Mutating an antibody Fv against an actinomycete acyl carrier protein

The starting design is an antibody Fv that sits against an acyl carrier protein from Actinomycetes, touching it through the heavy chain. All structures and effects here come from computational prediction, and none is measured. Residues are numbered sequentially along each chain, without an antibody numbering scheme.

Target: MEKTAVLAQLKEYLETEVLRDTAIELTDETPLLEWGILTSLMTAQLVGHIRESYGLYVPAEKVVGAHFRNLDSITDLVLELDGDPHARI

Starting design: VH: EVHLLESGGNLVQPGGSLRLSCAASGFVVKFFDMSWVRQAPGKGLEWVSGVQGNSDDTDYADAVKGRFTITRDNSKNTLYLQMNSLRAEDTAIYYCAKMVQRDIEFNGGSWGQGTLVTVSS VL: DIQMTQSPSSLSASVGDRVTITCQASQDISDELAWYQQKPGKAPELRIYDGSNLDTGVPSRFSGSGSGTDFTFTISSLQPEDIATYYCQQYYTSRVTFGPGTKVDIK

A model of the two together, with the target as the first chain:
């Protein structure tokens, strides 16, 4: 699983599902929590998207601001889970 | 960094109209409670109108209801205030504000520098 | 609408003095109360939110306390740069309201 490909896919998901009616283009460092893009509800939807797109289980203890602050941190989490046999569904 | 820039304040006669704009950066206006707040010369702060984050719900102070209309253009990340039937008592600096909100983690309020509206014969 | 009052309307104090400003709401607003500082010719700036939380970068000499209807804003050691008018503001309802302001000057 390539980092740049995962980042681009997550970027497109958020831009399509959350930012559709805006002109905002996300960078890998855009502060998703501070800008209001990821609420608790939208974060849960993103976790569901990760499960369906990558077959990866995101443990509840990893659903925290340090992992979901920006696209870079979310991408790093996906790559970490991809390398963990216990995270595969 | 959050930044708000108001424009459109001008000198206008009573009964006239103005449209104020507030260009925002560093956050997405769609997701936050946004308000117009005014301050008459030498007076305190007076809330004028607001739009709630994640909805189209708007509200107005009684003094401006029916004359002023707040709108949000998400595609431009911009807030507007249409002011019709202006009166002398509407003379004020008008601030655009990202409001402090209940149950939000990054709860910093932010205000623009304001735009002056003068209603005078 | 929720009415907000402040006391005193103005005060003068010396550098280093403890300054206390009070704010009262006409109904219970829980802790949903902000304090703003407005320096002459400038836009208001948030100092305290949720009754007692300092906004990012606010000096520790500023503090807030209270809940319900009675709130207090304190500057533990007044500095020259603290000359301003201070406003409380409730956000318990979507129709926010401000206190009338307290002007703080140096003697």
């Amino acid at each position: 699983m390539e980092k740049t490909a995962v980042l681009a896919q997550l970027k497109e998901y958020l831009e399509t599902e959350v930012l559709r009616d805006t002109a905002i283009e996300l960078t890998d460092e855009t502060p998703l929590l501070e800008w209001g893009i990821l609420t608790s509800l939208m974060t849960a939807q993103l976790v569901g998207h990760i499960r369906e797109s990558y077959g990866l289980y995101v443990p509840a203890e990893k659903v925290v601001g340090a992992h979901f602050r920006n696209l870079d941190s979310i991408t790093d989490l996906v790559l970490e889970l991809d390398g963990d046999p216990h995270a595969r569904i | 960094e959050v930044h708000l820039l108001e424009s459109g304040g001008n000198l206008v006669q009573p009964g006239g109209s103005l449209r104020l704009s507030c260009a925002a950066s560093g956050f997405v206006v769609k997701f936050f409670d946004m308000s117009w707040v005014r301050q008459a010369p030498g007076k305190g702060l007076e809330w004028v109108s607001g739009v709630q984050g994640n909805s189209d719900d708007t509200d107005y102070a009684d003094a401006v209801k029916g004359r002023f209309t707040i709108t949000r253009d998400n595609s431009k990340n911009t807030l507007y205030l249409q002011m019709n039937s202006l009166r002398a008592e509407d003379t004020a600096i008008y601030y655009c504000a990202k409001m402090v909100q209940r149950d939000i983690e990054f709860n910093g309020g932010s205000w623009g520098q304001g735009t002056l509206v003068t209603v005078s014969s | 609408d929720i009415q907000m009052t402040q006391s005193p309307s103005s005060l003068s104090a010396s550098v280093g003095d403890r300054v206390t400003i009070t704010c009262q709401a006409s109904q219970d607003i829980s802790d949903e109360l902000a304090w703003y500082q407005q320096k002459p010719g400038k836009a208001p700036e948030l100092r305290i939110y949720d009754g007692s939380n300092l906004d990012t970068g606010v000096p520790s000499r500023f503090s807030g306390s209270g809940s319900g209807t009675d709130f207090t804003f304190t500057i533990s050691s007044l500095q020259p740069e603290d000359i301003a008018t201070y406003y409380c503001q409730q956000y318990y309802t979507s129709r926010v309201t401000f206190g009338p302001g307290t002007k703080v000057d140096i003697k």

CDR-H1 provides most of the contact. Heavy-chain V28, F31 and F32 cover a largely hydrophobic patch formed by target V18, L19, W35, G36 and I37, and the backbone of heavy-chain G26 hydrogen-bonds to target W35. Heavy-chain K30 forms a salt bridge with target D21 and a hydrogen bond to the backbone of target V18, while heavy-chain framework residues N74 and S75 also hydrogen-bond to D21. From CDR-H3, heavy-chain F106 rests against target L33 and E34. Each design is made from, and compared with, the best one so far, called the parent.

The first design combines heavy-chain F31W and F106M, and is predicted to weaken binding greatly. In the parent, F31 lies against target V18, L19, G36 and I37. The mutant cannot be placed reliably on the target, so its contacts are unknown. Tryptophan may be too bulky for this patch, or flexible methionine may be a poor substitute for the ring at 106.

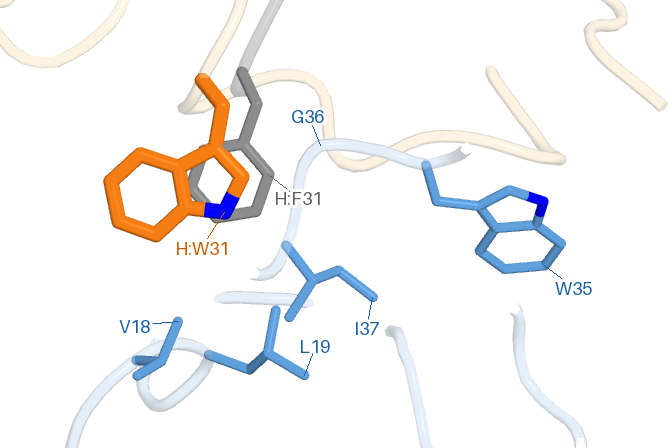
Heavy-chain F31W beside target V18, L19, W35, G36 and I37, with the old side chain gray, the new one orange and target residues blue. Each close-up shows one of several predicted models, with close polar atoms joined by dashes; some don't hold up in repeat predictions, and the text doesn't count them.

Heavy-chain G26S, V28L and F106R together bring a large predicted loss. Again no dependable binding arrangement emerges. Leucine might crowd the space where valine meets target L19, W35 and I37, and arginine puts a charge where a ring touched target L33, but the effects cannot be separated.

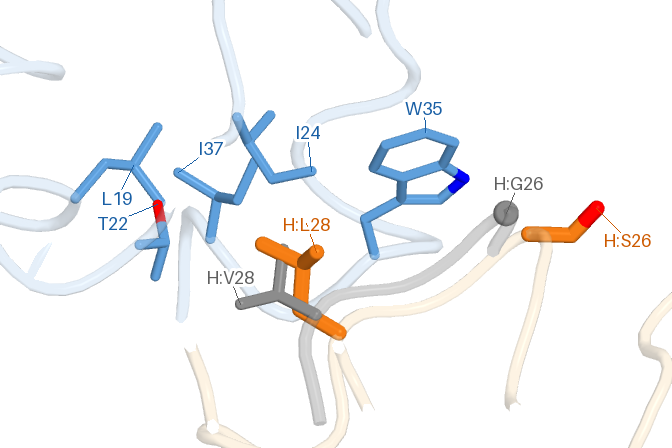
Heavy-chain V28L and G26S with target L19, T22, I24, W35 and I37.

For heavy-chain F27M with F32Y, the predicted effect is negative. The parent's F27 only grazes target W35, whereas F32 sits against W35 and G36. That makes the added hydroxyl at 32 a reasonable suspect, although the modelled complex is too uncertain to confirm it.

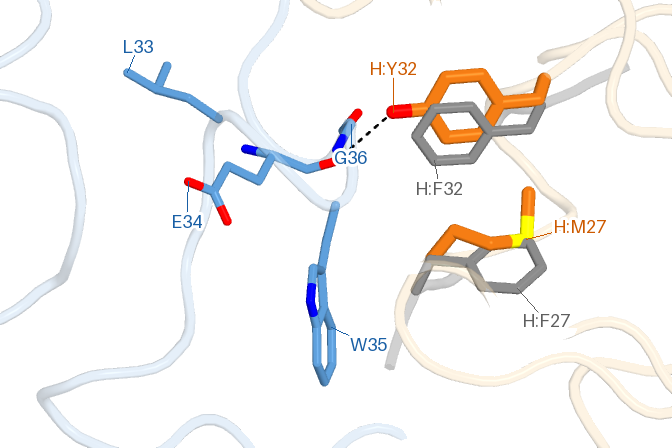
Heavy-chain F32Y and F27M with target L33, E34, W35 and G36.

Heavy-chain F27R, K30R and F31Y are predicted to weaken binding sharply, and the design has no trustworthy position on the target. Arginine at 30 keeps the positive charge but may not reproduce the way lysine reaches both target D21 and the V18 backbone. Tyrosine at 31, like tryptophan earlier, enlarges a side chain that may have little room to spare.

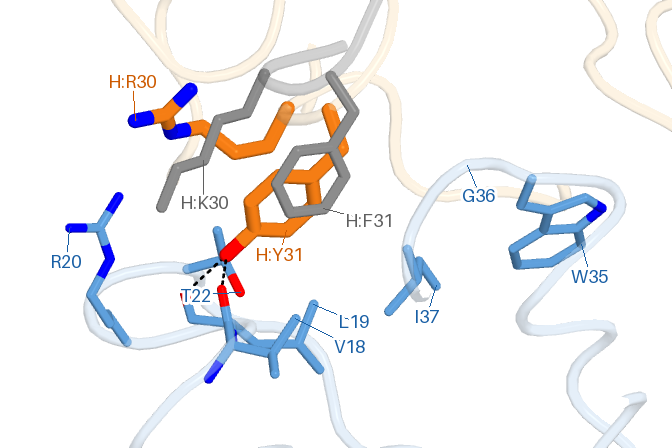
Heavy-chain F31Y and K30R near target residues including V18, L19, G36 and I37.

With heavy-chain G26D and F27I, predicted binding is essentially unchanged. D26 keeps the backbone hydrogen bond to target W35 and adds some packing there, while I27 brushes W35 as lightly as phenylalanine did. A backbone bond can survive a change of side chain, which may explain the tolerance. The starting design remains the parent.

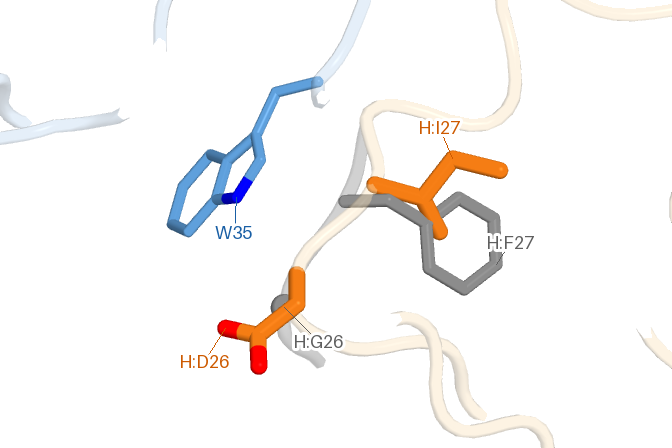
Heavy-chain G26D and F27I next to target W35.

Pairing heavy-chain F32L with F106P has a strongly negative predicted effect. The mutations remove the rings that cover target L33 through G36, and proline also restricts the CDR-H3 backbone. Either change could be responsible, and there is no reliable structure to help decide.

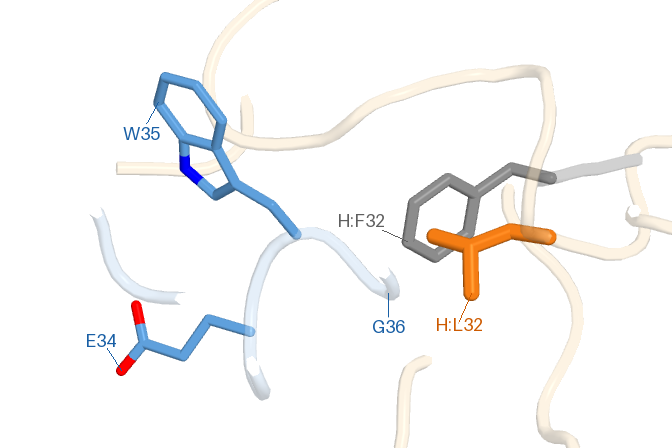
Heavy-chain F32L with target E34, W35 and G36.

Heavy-chain F31Q and E105W together bring a large predicted gain. E105 had no stable contact with the target, but W105 nestles among target L33, T39, V63, V64, G65 and F68 and hydrogen-bonds to T43. Tryptophan suits such a site because its broad ring buries nonpolar surface while its NH can donate a hydrogen bond. Q31 trades much of phenylalanine's hydrophobic contact for a hydrogen bond to the backbone of target G36.

The surrounding interface shifts too. Heavy-chain D103 now meets target T39 and bonds to the S40 backbone, and heavy-chain F27 settles against target W35. Heavy-chain G26, V28 and F106 lose their contacts with target W35, L19 and L33, respectively. The newly covered surface suggests that W105 contributes much of the gain, but neither mutation is tested alone. Both are carried forward in the new parent.

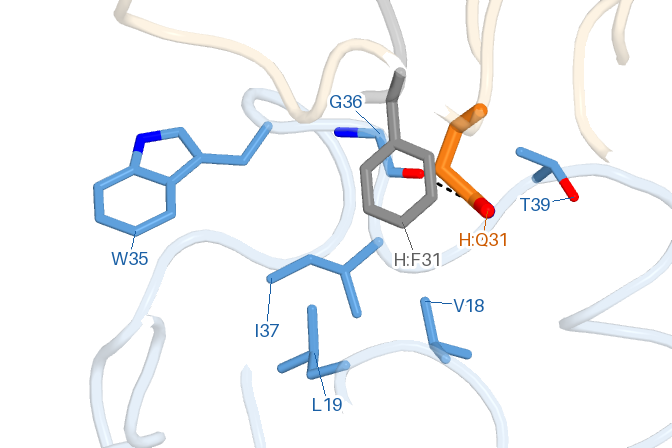
Heavy-chain F31Q with target V18, L19, W35, G36, I37 and T39.

Adding heavy-chain N54G and G109A along with light-chain E32Y is predicted to strengthen binding. None of these positions touches the target consistently, before or after, so contacts do not explain the gain. An indirect effect on loop shape is possible, since adding or removing glycine changes backbone freedom. This design becomes the parent, with all three mutations retained.

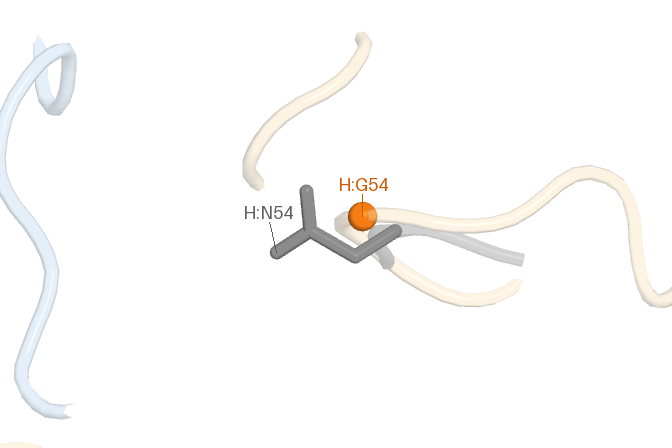
Heavy-chain N54G, with no target residue close enough to draw.

Heavy-chain G53A and S55T with light-chain S94G leave predicted binding about where it was. All three lie outside the contact surface. Elsewhere, heavy-chain V28 regains target L19, while heavy-chain Q31 loses a contact that it makes with target T39 in the parent. The mutations are not kept.

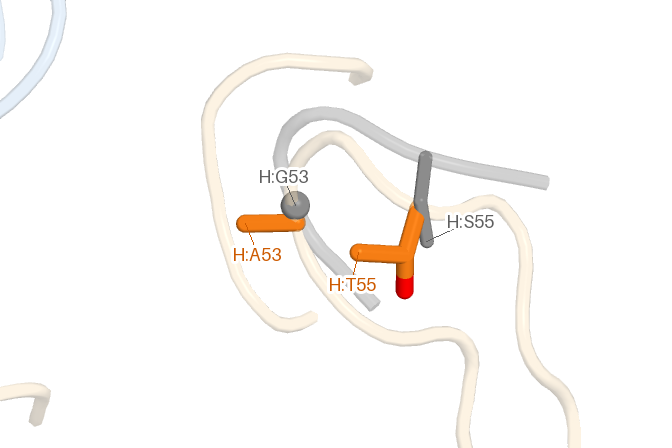
Heavy-chain G53A and S55T, with no target residue near enough to show.

Heavy-chain F32W and D103E produce a large predicted loss. W32 touches target W35 as well as G36, where the parent's F32 touches only G36. At 103, however, aspartate lay against target T39 and S40 and hydrogen-bonded to both the backbone and side chain of S40, whereas glutamate hardly reaches either residue. Its extra methylene plausibly moves the carboxylate out of position.

The larger ring may also displace CDR-H1. Heavy-chain F27 leaves target W35, and heavy-chain Q31 loses its bond to the target I37 backbone and its contact with T39, although heavy-chain G26 and V28 recover their original contacts. Either mutation, or both, could account for the loss.

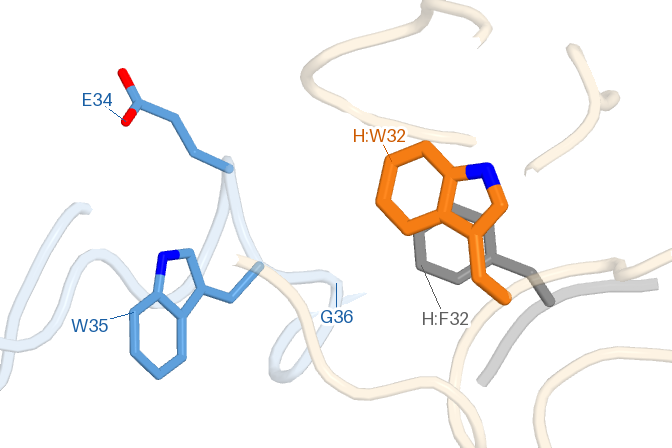
Heavy-chain F32W with target E34, W35 and G36.

The predicted effect of heavy-chain D57N with light-chain N53S is neutral. Neither position engages the target in either form, so removing the charge at 57 has no evident interaction to disturb. The parent stays as it is.

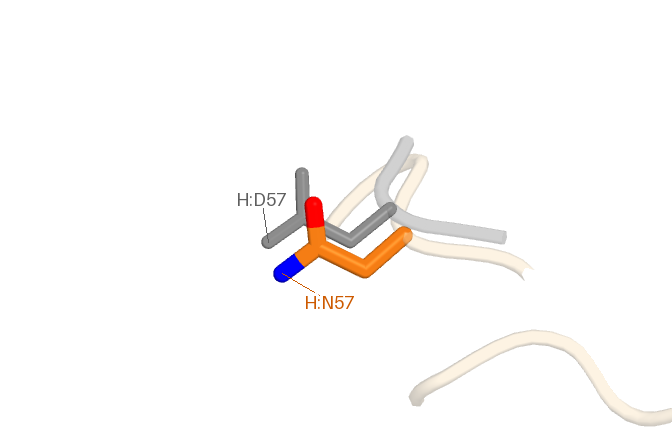
Heavy-chain D57N, with no target residue within drawing range.

Combining heavy-chain S55T and D57N with light-chain S94G makes no appreciable difference to predicted binding. Old and new residues alike lack lasting target contacts, consistent with these parts of CDR-H2 and CDR-L3 playing little direct role.

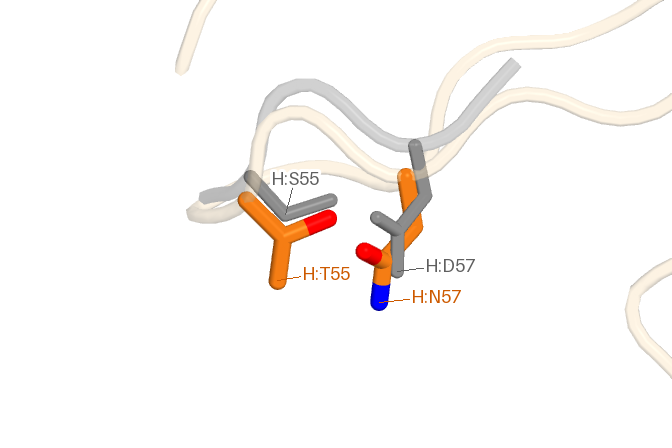
Heavy-chain S55T and D57N, with the target too distant to draw.

A design with just heavy-chain S55T and light-chain S94G is predicted to bind about as well as the parent. Neither residue picks up a contact, and the similar outcome with and without heavy-chain D57N suggests that it was not masking a benefit.

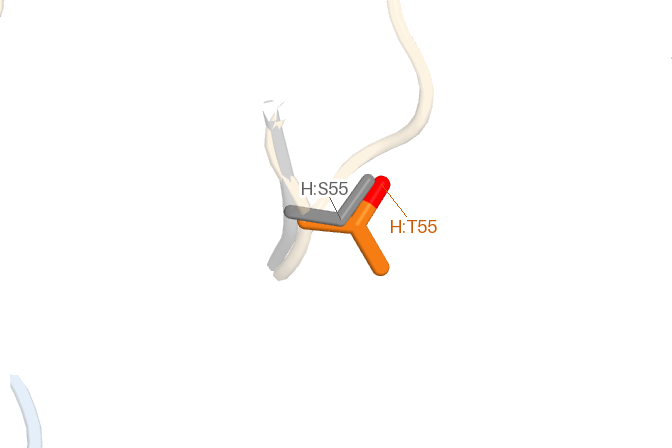
Heavy-chain S55T, with no target residue close enough to appear.

Heavy-chain F106Y with light-chain N53S and S94G gives neither a clear predicted gain nor a loss. The parent's F106 touches target T39, but Y106 has no persistent contact, and the light-chain positions remain uninvolved. Heavy-chain Q31 also loses T39, while heavy-chain V28 gains target L19 and heavy-chain K30 gains packing against target V18 and T22. These shifts may offset one another, or the contact at 106 may matter little once its neighbor W105 is in place.

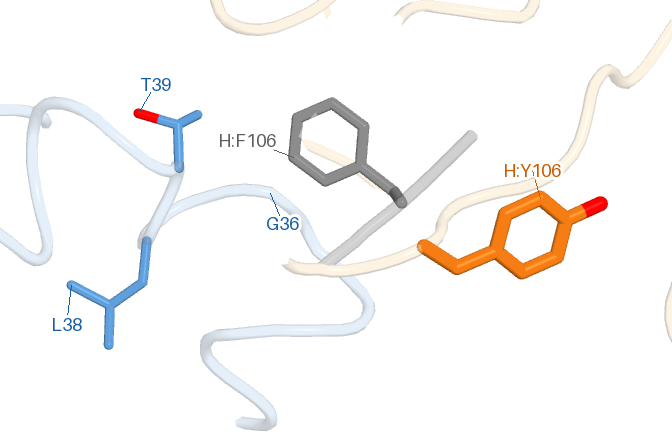
Heavy-chain F106Y with target G36, L38 and T39.

Predicted binding holds steady with heavy-chain S55T and M99E plus light-chain S94G. Although position 99 belongs to CDR-H3, neither methionine nor glutamate maintains contact with the target, and the same goes for the other two sites. Heavy-chain Q31 again lets go of target T39 at no apparent cost.

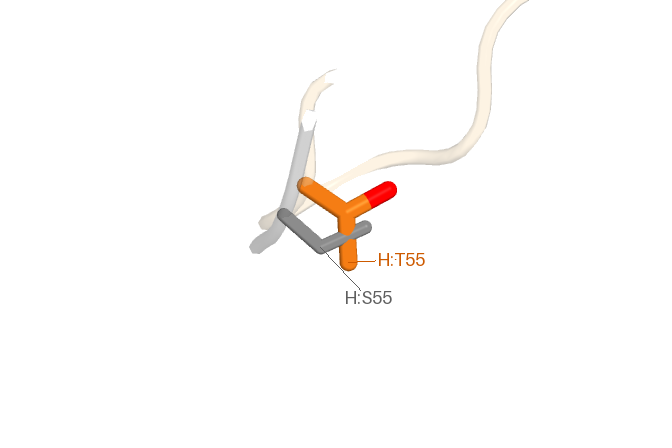
Heavy-chain S55T, with no target residue near enough to include.

Heavy-chain D57N and R102S with light-chain S94G are predicted to weaken binding. The contacts do not explain this: none of the three sites has a stable target contact, and the lost packing between heavy-chain Q31 and target T39 also disappears in neutral designs. Because D57N and S94G are tolerated together earlier, R102S is the likeliest cause. Arginine may help shape the loop that presents heavy-chain D103 and W105, though it is never changed alone.

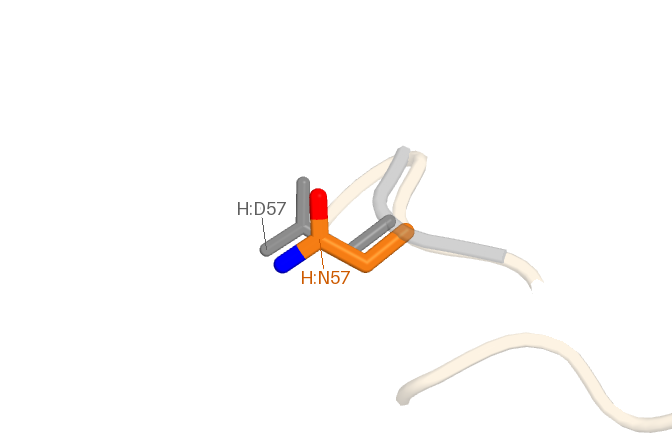
Heavy-chain D57N, with no target residue close enough to show.

The best design overall carries heavy-chain F31Q, N54G, E105W and G109A and light-chain E32Y. It shows a large predicted gain over the start, and its interface is modelled with confidence.

Final design: VH: EVHLLESGGNLVQPGGSLRLSCAASGFVVKQFDMSWVRQAPGKGLEWVSGVQGGSDDTDYADAVKGRFTITRDNSKNTLYLQMNSLRAEDTAIYYCAKMVQRDIWFNGASWGQGTLVTVSS VL: DIQMTQSPSSLSASVGDRVTITCQASQDISDYLAWYQQKPGKAPELRIYDGSNLDTGVPSRFSGSGSGTDFTFTISSLQPEDIATYYCQQYYTSRVTFGPGTKVDIK

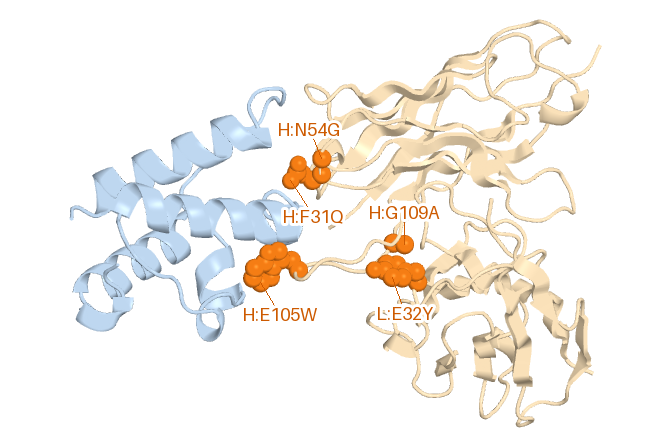
The whole final complex, with the target pale blue, the binder pale orange and side chains that differ from the start as orange spheres.

Against this target, the predictions favor a heavy chain that grips with both CDR-H1 and CDR-H3. In CDR-H3, they favor tryptophan at 105, covering the mostly nonpolar surface around target L33, L38, V63, V64 and F68 while hydrogen-bonding to T43. Beside it, the short carboxylate of heavy-chain D103 and the backbone of I104 bond to target S40. In CDR-H1, the favored arrangement has compact, hydrophobic V28 against target W35 and I37, phenylalanine at 32 over target G36, and a glutamine at 31 that bonds to the target backbone at G36 and I37. Target D21 is held by the positive charge of heavy-chain K30 and by hydrogen bonds from framework N74 and S75.

The predictions disfavor designs that enlarge the ring at heavy-chain 31, replace F32, lengthen D103 or remove R102, although each warning rests on mutations made in combination. Heavy-chain 106 accepts tyrosine in the later interface, while methionine, arginine and proline there all accompany large predicted losses in the starting one. Heavy-chain 26 and 27 allow some variation, and most mutations outside the contact surface have little predicted effect, but a residue need not touch the target to matter.